A binder for the DUF6894 domain-containing protein of Methylobacterium faces a chemically mixed surface. The site is largely helical, bordered by loop and strand residues, and it sets aromatic and aliphatic side chains close beside charged ones. The problem is to cover the nonpolar groups while compensating the polar groups for the water they lose.

The target sequence is: MTVPRDSRSRYRFHCTDGHVAIIDPKGLALADPTQVRFHAVEVALHAMERVGAGLDWSDWIVDVHDAQGRRVLLLAFREIMPLARAA

The starting binder, a nanobody, is: EVQLVESGGGLVQPGGSLTLSCAASGFTFSRYSMAWYRQAPGKKRELVAGITSVVITVYMDSVKGRFTISRDNAKNSVYLQMNSLRAEDTAVYYCAARILRDFDIIQYWGQGTLVTVSS

Folding the sequences together gives this model.
Amino acid sequence: MTVPRDSRSRYRFHCTDGHVAIIDPKGLALADPTQVRFHAVEVALHAMERVGAGLDWSDWIVDVHDAQGRRVLLLAFREIMPLARAA
Amino acid sequence: EVQLVESGGGLVQPGGSLTLSCAASGFTFSRYSMAWYRQAPGKKRELVAGITSVVITVYMDSVKGRFTISRDNAKNSVYLQMNSLRAEDTAVYYCAARILRDFDIIQYWGQGTLVTVSS
């Protein structure tokens, strides 16, 4: 996975199942690609908590774009769902 | 109100170890990410390590394999085990709570604890 190395990079963290989307209207400026994945996990956890157990998150992803609109990370909710439920 | 109190800083020789602790109150600790940042003289504050509510961790490259972040939700505490310390690890270390609200991140900071690595 490649993330822009520019300290001025702004990323958008959208959640989607391919049909419905939760759009990040502002994004977050991050200097370190490691922080991108960390925040993507936080976004997924937050979405599941806010919308709650009534939605099946299995097909959802966090779709992360850089300031140029390029996709830099896809994080599947499925990857973290067992950890969130175990907690 | 959110309060974060760091402890465990001090003077240590290169190659030594320290454990930093952060006691948290005023929010639902188990729901949110915690992190350690540091700031050396003349440098900007930087993320050292982070840990999510589901114990997914991140580390800056220079501390990987030497530092371990952990949390104890029963004690509302986060820890940073620092091993194989180097002079460049000298900094004030800050505990941070990362609280997401809708599309905003609100970070709350402790007052910091000084770590000095010196011969």

All structures and binding changes described here are computational predictions, not observations. Residues are numbered sequentially along each chain, not by an antibody scheme. Each design carries one mutation on the baseline, the best design so far, and is compared with it.

With isoleucine in place of Arg98, in the binder's CDR3 loop, the predicted affinity is much lower. Arg98 lies against target Phe38 and forms a salt bridge with target Glu42, whereas the mutant cannot be placed reliably on the target. Isoleucine is shorter and uncharged, so the loss of the ion pair is a likely cause.

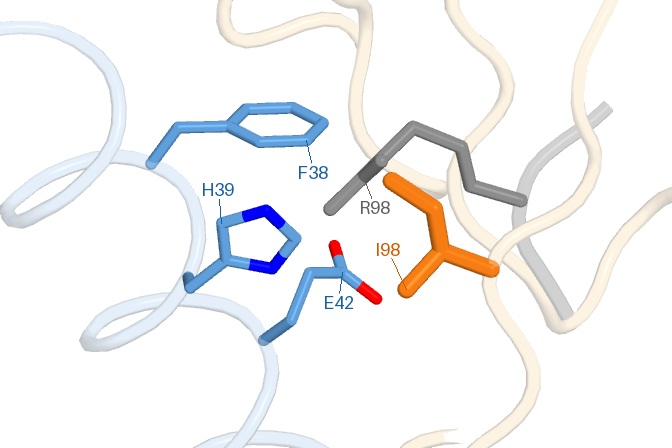
Isoleucine (orange) in place of binder Arg98 (gray), with target Phe38, His39 and Glu42 (blue). The close-ups each come from a single predicted structure, whose polar contacts are dashed; only those that persist from model to model count as bonds in the text.

The effect of isoleucine in place of Ser33, in CDR1, is a large reduction in predicted binding. Serine touches target Phe38 and Glu42 and hydrogen bonds to the latter. The mutant yields no dependable complex, but a branched hydrocarbon cannot supply that bond and may also crowd the site.

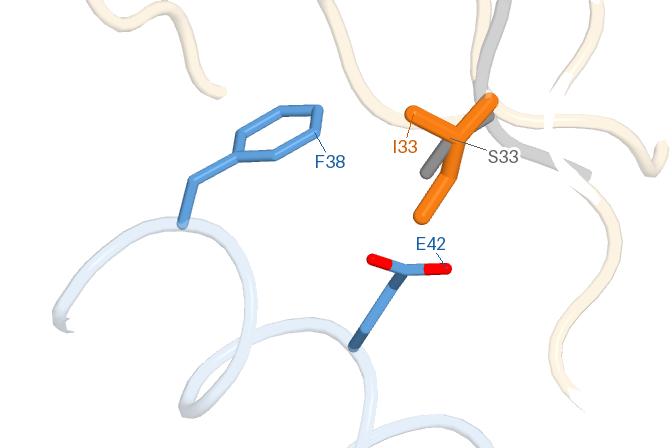
Isoleucine in place of binder Ser33, with target Phe38 and Glu42.

Taken alone, tyrosine in place of Val58, in CDR2, is expected to give binding about as tight as the baseline's. Tyrosine keeps valine's contacts with target Thr34 and Phe38, reaches Gln35 and hydrogen bonds to Asp32. These additions bring no clear benefit, perhaps because the polar groups were already well served by water. Valine stays.

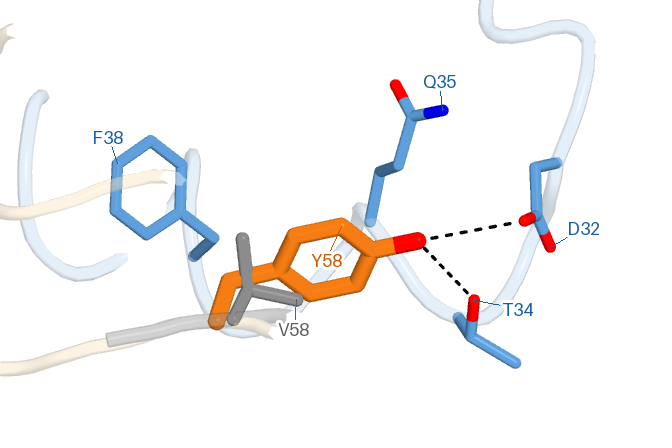
Tyrosine in place of binder Val58, with target Asp32, Thr34, Gln35 and Phe38.

Arginine in place of Tyr59, also in CDR2, renders the binder neither more nor less potent, as far as the prediction can tell. Both side chains only graze target Thr34, so the new charge probably has little to act on. The baseline is unchanged.

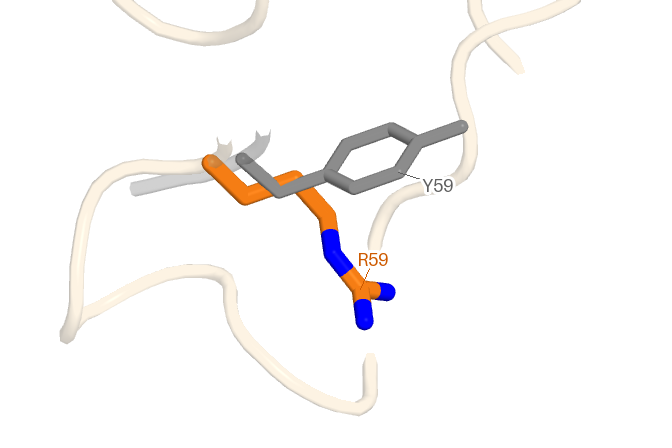
Arginine in place of binder Tyr59, with no target residue near enough to draw.

The next design has glutamine in place of Thr52, in CDR2, and is computed to be a far looser binder. Threonine rests on target Phe38 and Val41, while the mutant has no trustworthy bound arrangement. A longer side chain ending in a polar amide may fit poorly against this nonpolar patch.

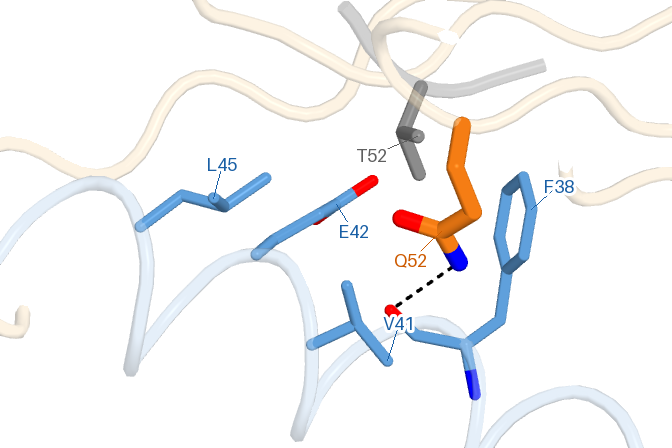
Glutamine in place of binder Thr52, with target Phe38, Val41, Glu42 and Leu45.

With lysine in place of Thr52, the predicted affinity is much lower. Again the complex is too uncertain to interpret. Lysine would bring both length and charge to the spot where compact threonine meets target Phe38 and Val41, and either could be costly.

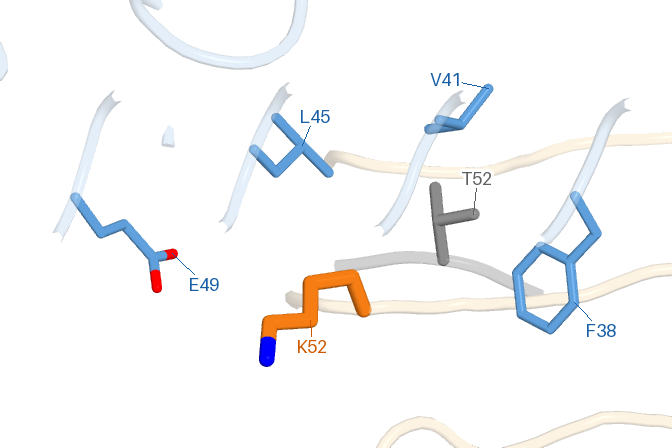
Lysine in place of binder Thr52, with target Phe38, Val41, Leu45 and Glu49.

The effect of leucine in place of Ile105, in CDR3, is improved binding in the prediction. Isoleucine contacts target Leu28 and His39, and leucine here retains only Leu28, so the local contacts do not explain the gain. Elsewhere, however, binder Leu47 now meets target Thr34 and Phe38, and binder Leu100 meets target His39. Moving the side chain's branch point may let the surrounding interface settle better. This design becomes the baseline.

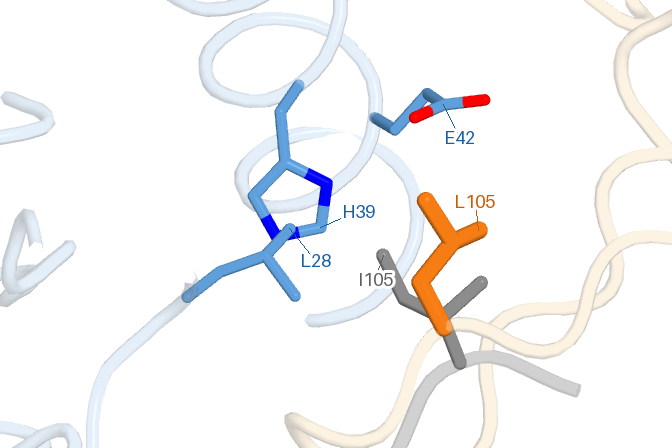
Leucine in place of binder Ile105, with target Leu28, His39 and Glu42.

On this new baseline, the variant with glutamine in place of Thr52 is expected to bind less tightly. Threonine here touches target Phe38 and Leu45, and glutamine keeps only Leu45. Binder Val55 picks up target Leu83, but binder Val54 loses target Leu45 and Ala84, and binder Leu47 loses target Thr34. The longer side chain seems to displace CDR2, consistent with the earlier results at this position.

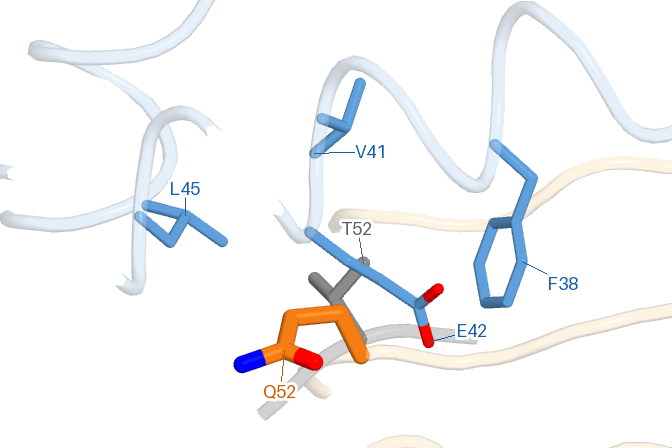
Glutamine in place of Thr52 in the Leu105 binder, with target Phe38, Val41, Glu42 and Leu45.

Serine in place of Tyr59 leaves the binder's predicted potency about the same. The glancing contact with target Thr34 disappears, as do the contacts of binder Leu47 with target Phe38 and binder Val54 with target Ala87. Since tyrosine, arginine and serine serve about equally, this position appears to contribute little. Tyrosine is retained.

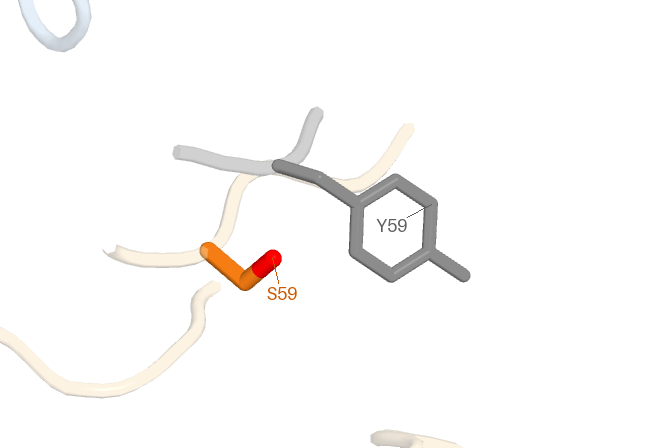
Serine in place of binder Tyr59, with no target residue near enough to draw.

Histidine in place of Phe103, in CDR3, is evaluated next, and the modelled binder is about as tight as the baseline. Phenylalanine lies along the target loop from Ile22 to Pro25, while histidine covers only Asp24 and Pro25. Binder Arg31 gains packing against target Glu49, and binder Leu47 and Thr52 lose some of theirs. A smaller, more polar ring seems adequate here, but it is not carried forward.

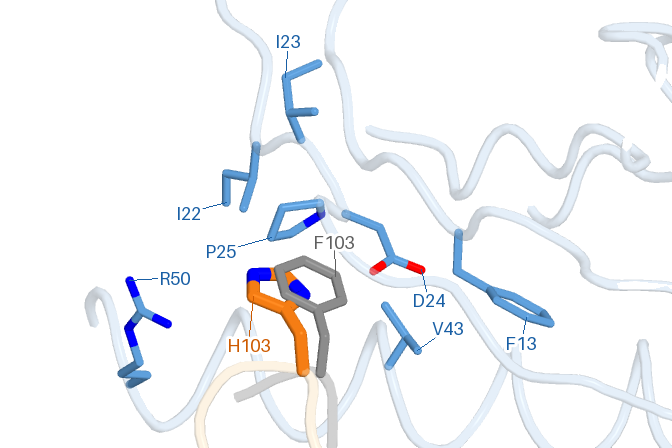
Histidine in place of binder Phe103, with target residues including Ile22, Ile23, Asp24 and Pro25.

With phenylalanine in place of Arg98, the computed affinity is far lower. The ring still touches target Phe38, but the salt bridge to target Glu42 is gone, and binder Phe103 slips off target Ile23. Together with the isoleucine result, this suggests that nonpolar contact cannot substitute for arginine's charge.

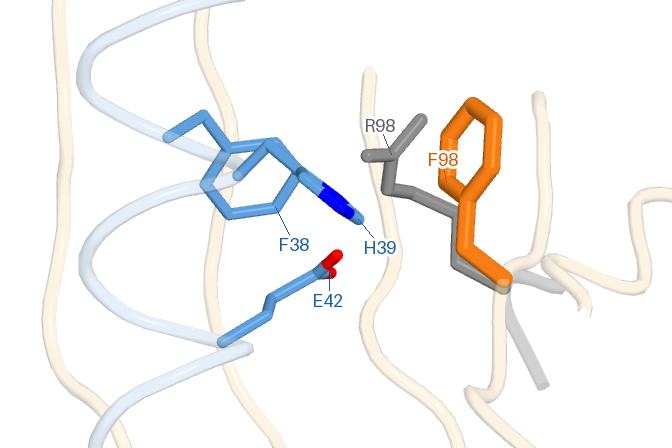
Phenylalanine in place of binder Arg98, with target Phe38, His39 and Glu42.

The effect of arginine in place of Ser33 is a steep fall in predicted binding. Serine's contacts with target Phe38 and Glu42 give way to a complex with no reliable geometry. Arginine could in principle pair with the glutamate, but it probably cannot fit the space that serine occupies.

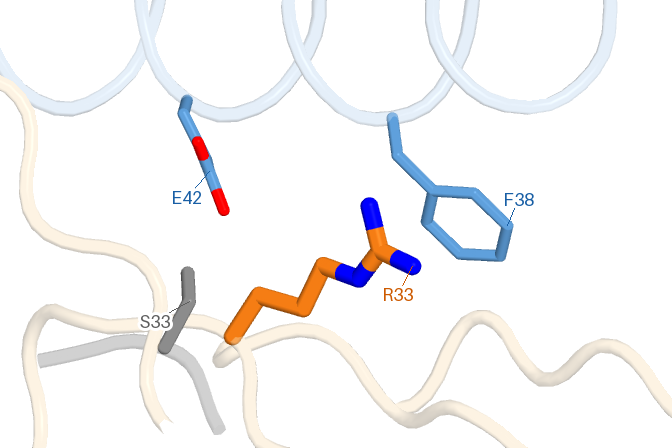
Arginine in place of binder Ser33, with target Phe38 and Glu42.

Taken alone, glycine in place of Leu105 is expected to loosen binding greatly. Leucine leans on target Leu28, whereas glycine makes no lasting contact. New packing of binder Arg98 on target Glu42, and of binder Phe103 on target Phe13 and Val43, does not compensate. Removing the side chain probably uncovers nonpolar surface and may make CDR3 more flexible.

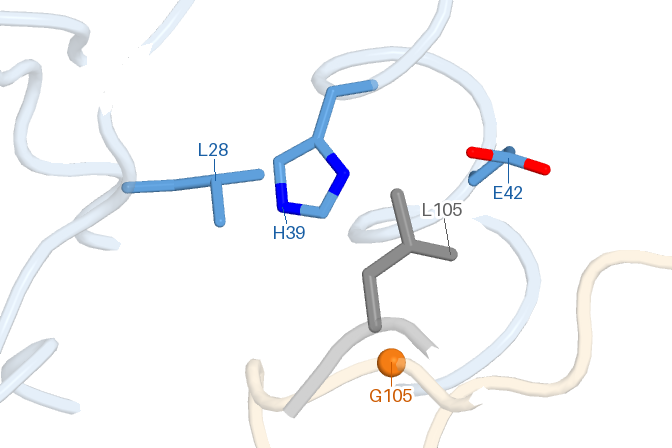
Glycine in place of binder Leu105, with target Leu28, His39 and Glu42.

Leucine in place of Ala35, in the binder's CDR1, renders it more potent in the prediction. Alanine scarcely reaches target Phe38, while leucine sits against the ring. Binder Thr52 also gains target Val41, although binder Leu47 loses target Thr34 and Phe38, and binder Ser33 loses its packing on target Glu42. Filling the space beside the ring with hydrocarbon plausibly outweighs these losses. This design becomes the baseline.

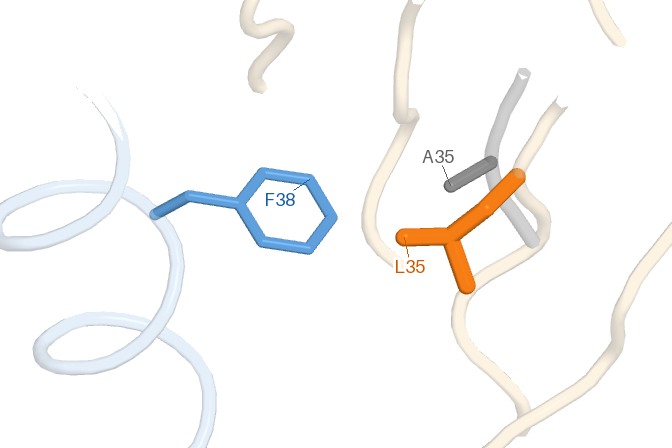
Leucine in place of binder Ala35, with target Phe38.

The next design has tryptophan in place of Phe103 and is predicted to be a tighter binder. In the current baseline, phenylalanine touches target Ile22 and Pro25. Tryptophan gives up Ile22 but spans from target Asp24 and Pro25 in the loop to Val43 and His46 in the helix. Its larger ring probably helps by bridging the two elements, which histidine does not do. Trp103 joins Leu35 and Leu105 in the baseline.

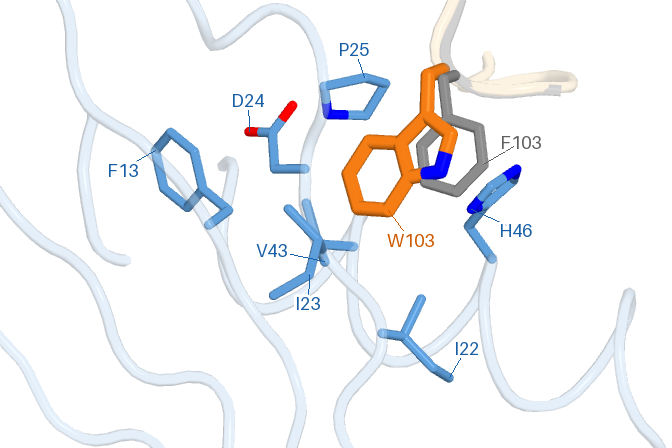
Tryptophan in place of binder Phe103, with target residues including Ile22, Asp24, Pro25, Val43 and His46.

With asparagine in place of Ser33, the predicted affinity is lower. Asparagine preserves the contact with target Phe38 and the hydrogen bond to target Glu42, and even adds packing on the glutamate, so the contacts do not account for the decline. Every replacement tried here is larger than serine, which suggests limited room.

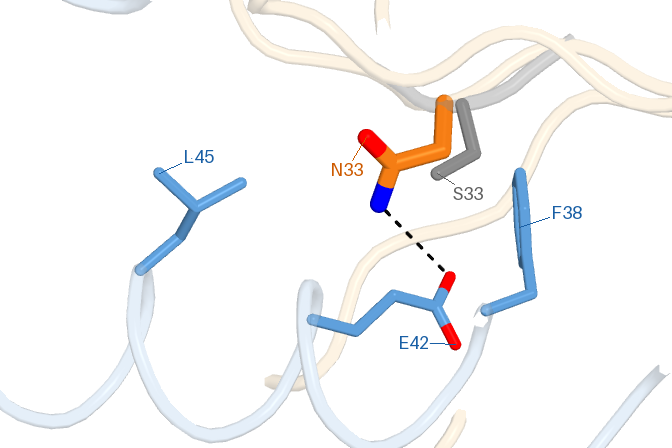
Asparagine in place of binder Ser33, with target Phe38, Glu42 and Leu45.

The effect of histidine in place of Leu100, in CDR3, is greatly reduced binding in the model. Leucine nestles among target His39, Val43 and His46, whereas histidine contacts Glu42 and His46. The backbone hydrogen bond from binder Asp102 to target His46 is lost, along with some packing by binder Ser33 and Ile56, and new contacts by binder Val58 and Arg101 do not make up the difference. A flat, polar ring seems a poor match for this recess.

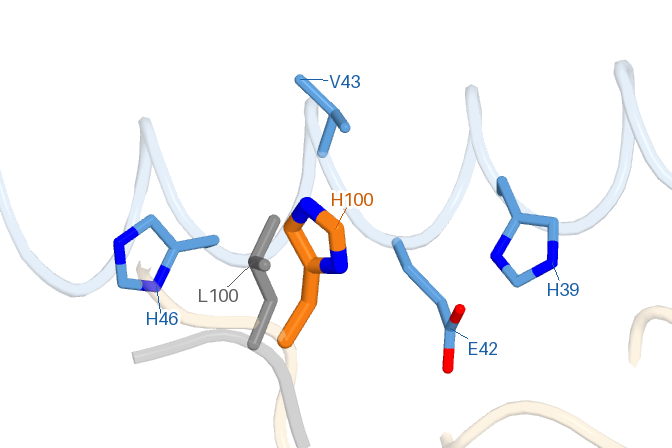
Histidine in place of binder Leu100, with target His39, Glu42, Val43 and His46.

Taken alone, tryptophan in place of binder Leu35 is expected to give far weaker binding. Leucine fits against target Phe38, but no credible complex emerges for tryptophan. The series of alanine, leucine and tryptophan suggests a space of limited size, which the indole overfills.

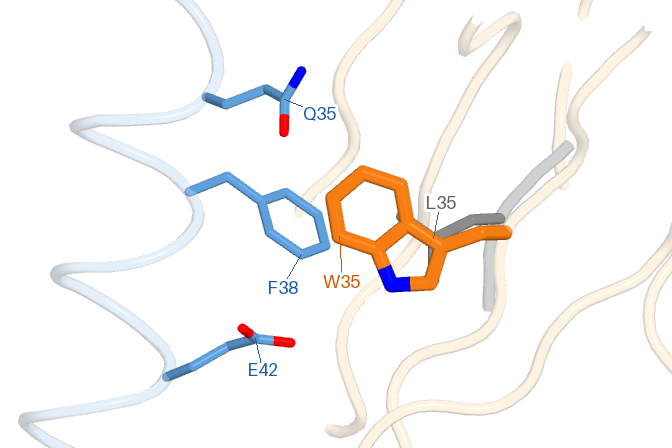
Tryptophan in place of binder Leu35, with target Gln35, Phe38 and Glu42.

Threonine in place of Leu105 renders the binder much less potent in the prediction. In this baseline leucine engages both target Leu28 and His39, which threonine only brushes. As with glycine, the side chain probably offers too little nonpolar reach, and leucine stays.

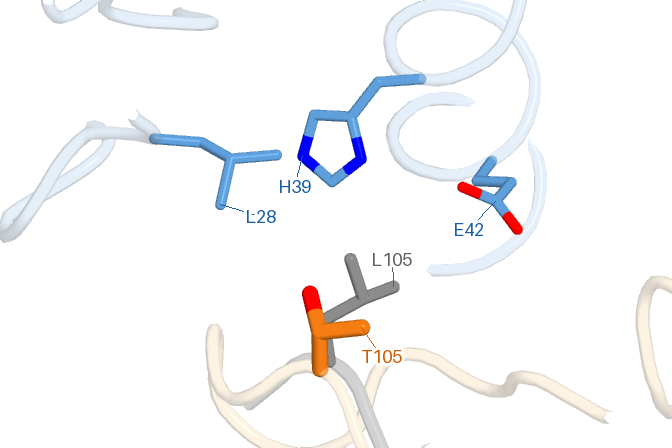
Threonine in place of binder Leu105, with target Leu28, His39 and Glu42.

The best design overall has leucine in place of Ala35, tryptophan in place of Phe103 and leucine in place of Ile105. Its interface is modelled with confidence, and it is predicted to bind far better than the starting nanobody.

Its sequence is: EVQLVESGGGLVQPGGSLTLSCAASGFTFSRYSMLWYRQAPGKKRELVAGITSVVITVYMDSVKGRFTISRDNAKNSVYLQMNSLRAEDTAVYYCAARILRDWDLIQYWGQGTLVTVSS

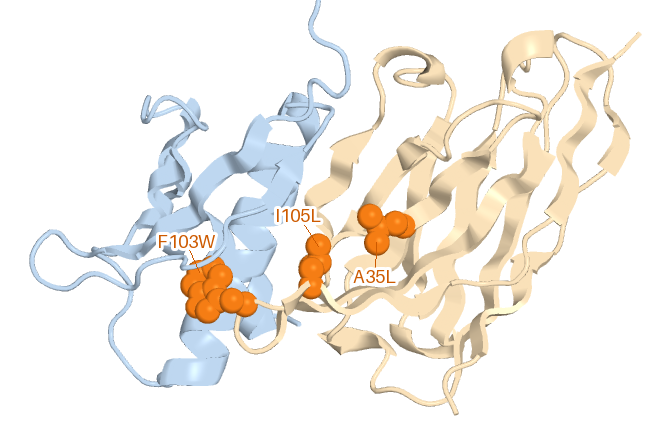
The whole final complex, with the target pale blue, the binder pale orange and the side chains that differ from the start as orange spheres.

The predictions favor a binder organized around target Phe38 and Glu42. Binder Arg98 and the small Ser33 touch the ring while giving the carboxylate a salt bridge and a hydrogen bond. Around the same ring, the preferred residues are a medium-sized leucine at binder position 35 and a compact threonine at 52. In CDR3, the predictions favor leucines at 100 and 105, covering target Leu28, His39 and Val43, and a broad tryptophan at 103 that reaches from the target's loop to its helix. Binder positions 58 and 59 tolerate the mutations tried but gain nothing from them.

The changes to avoid, by the same predictions, are removing the charge at binder position 98, enlarging 33, putting long polar side chains at 52, overfilling 35, and trading the leucines at 100 and 105 for polar or very small residues. Added bulk is favored only where the target appears to leave room for it.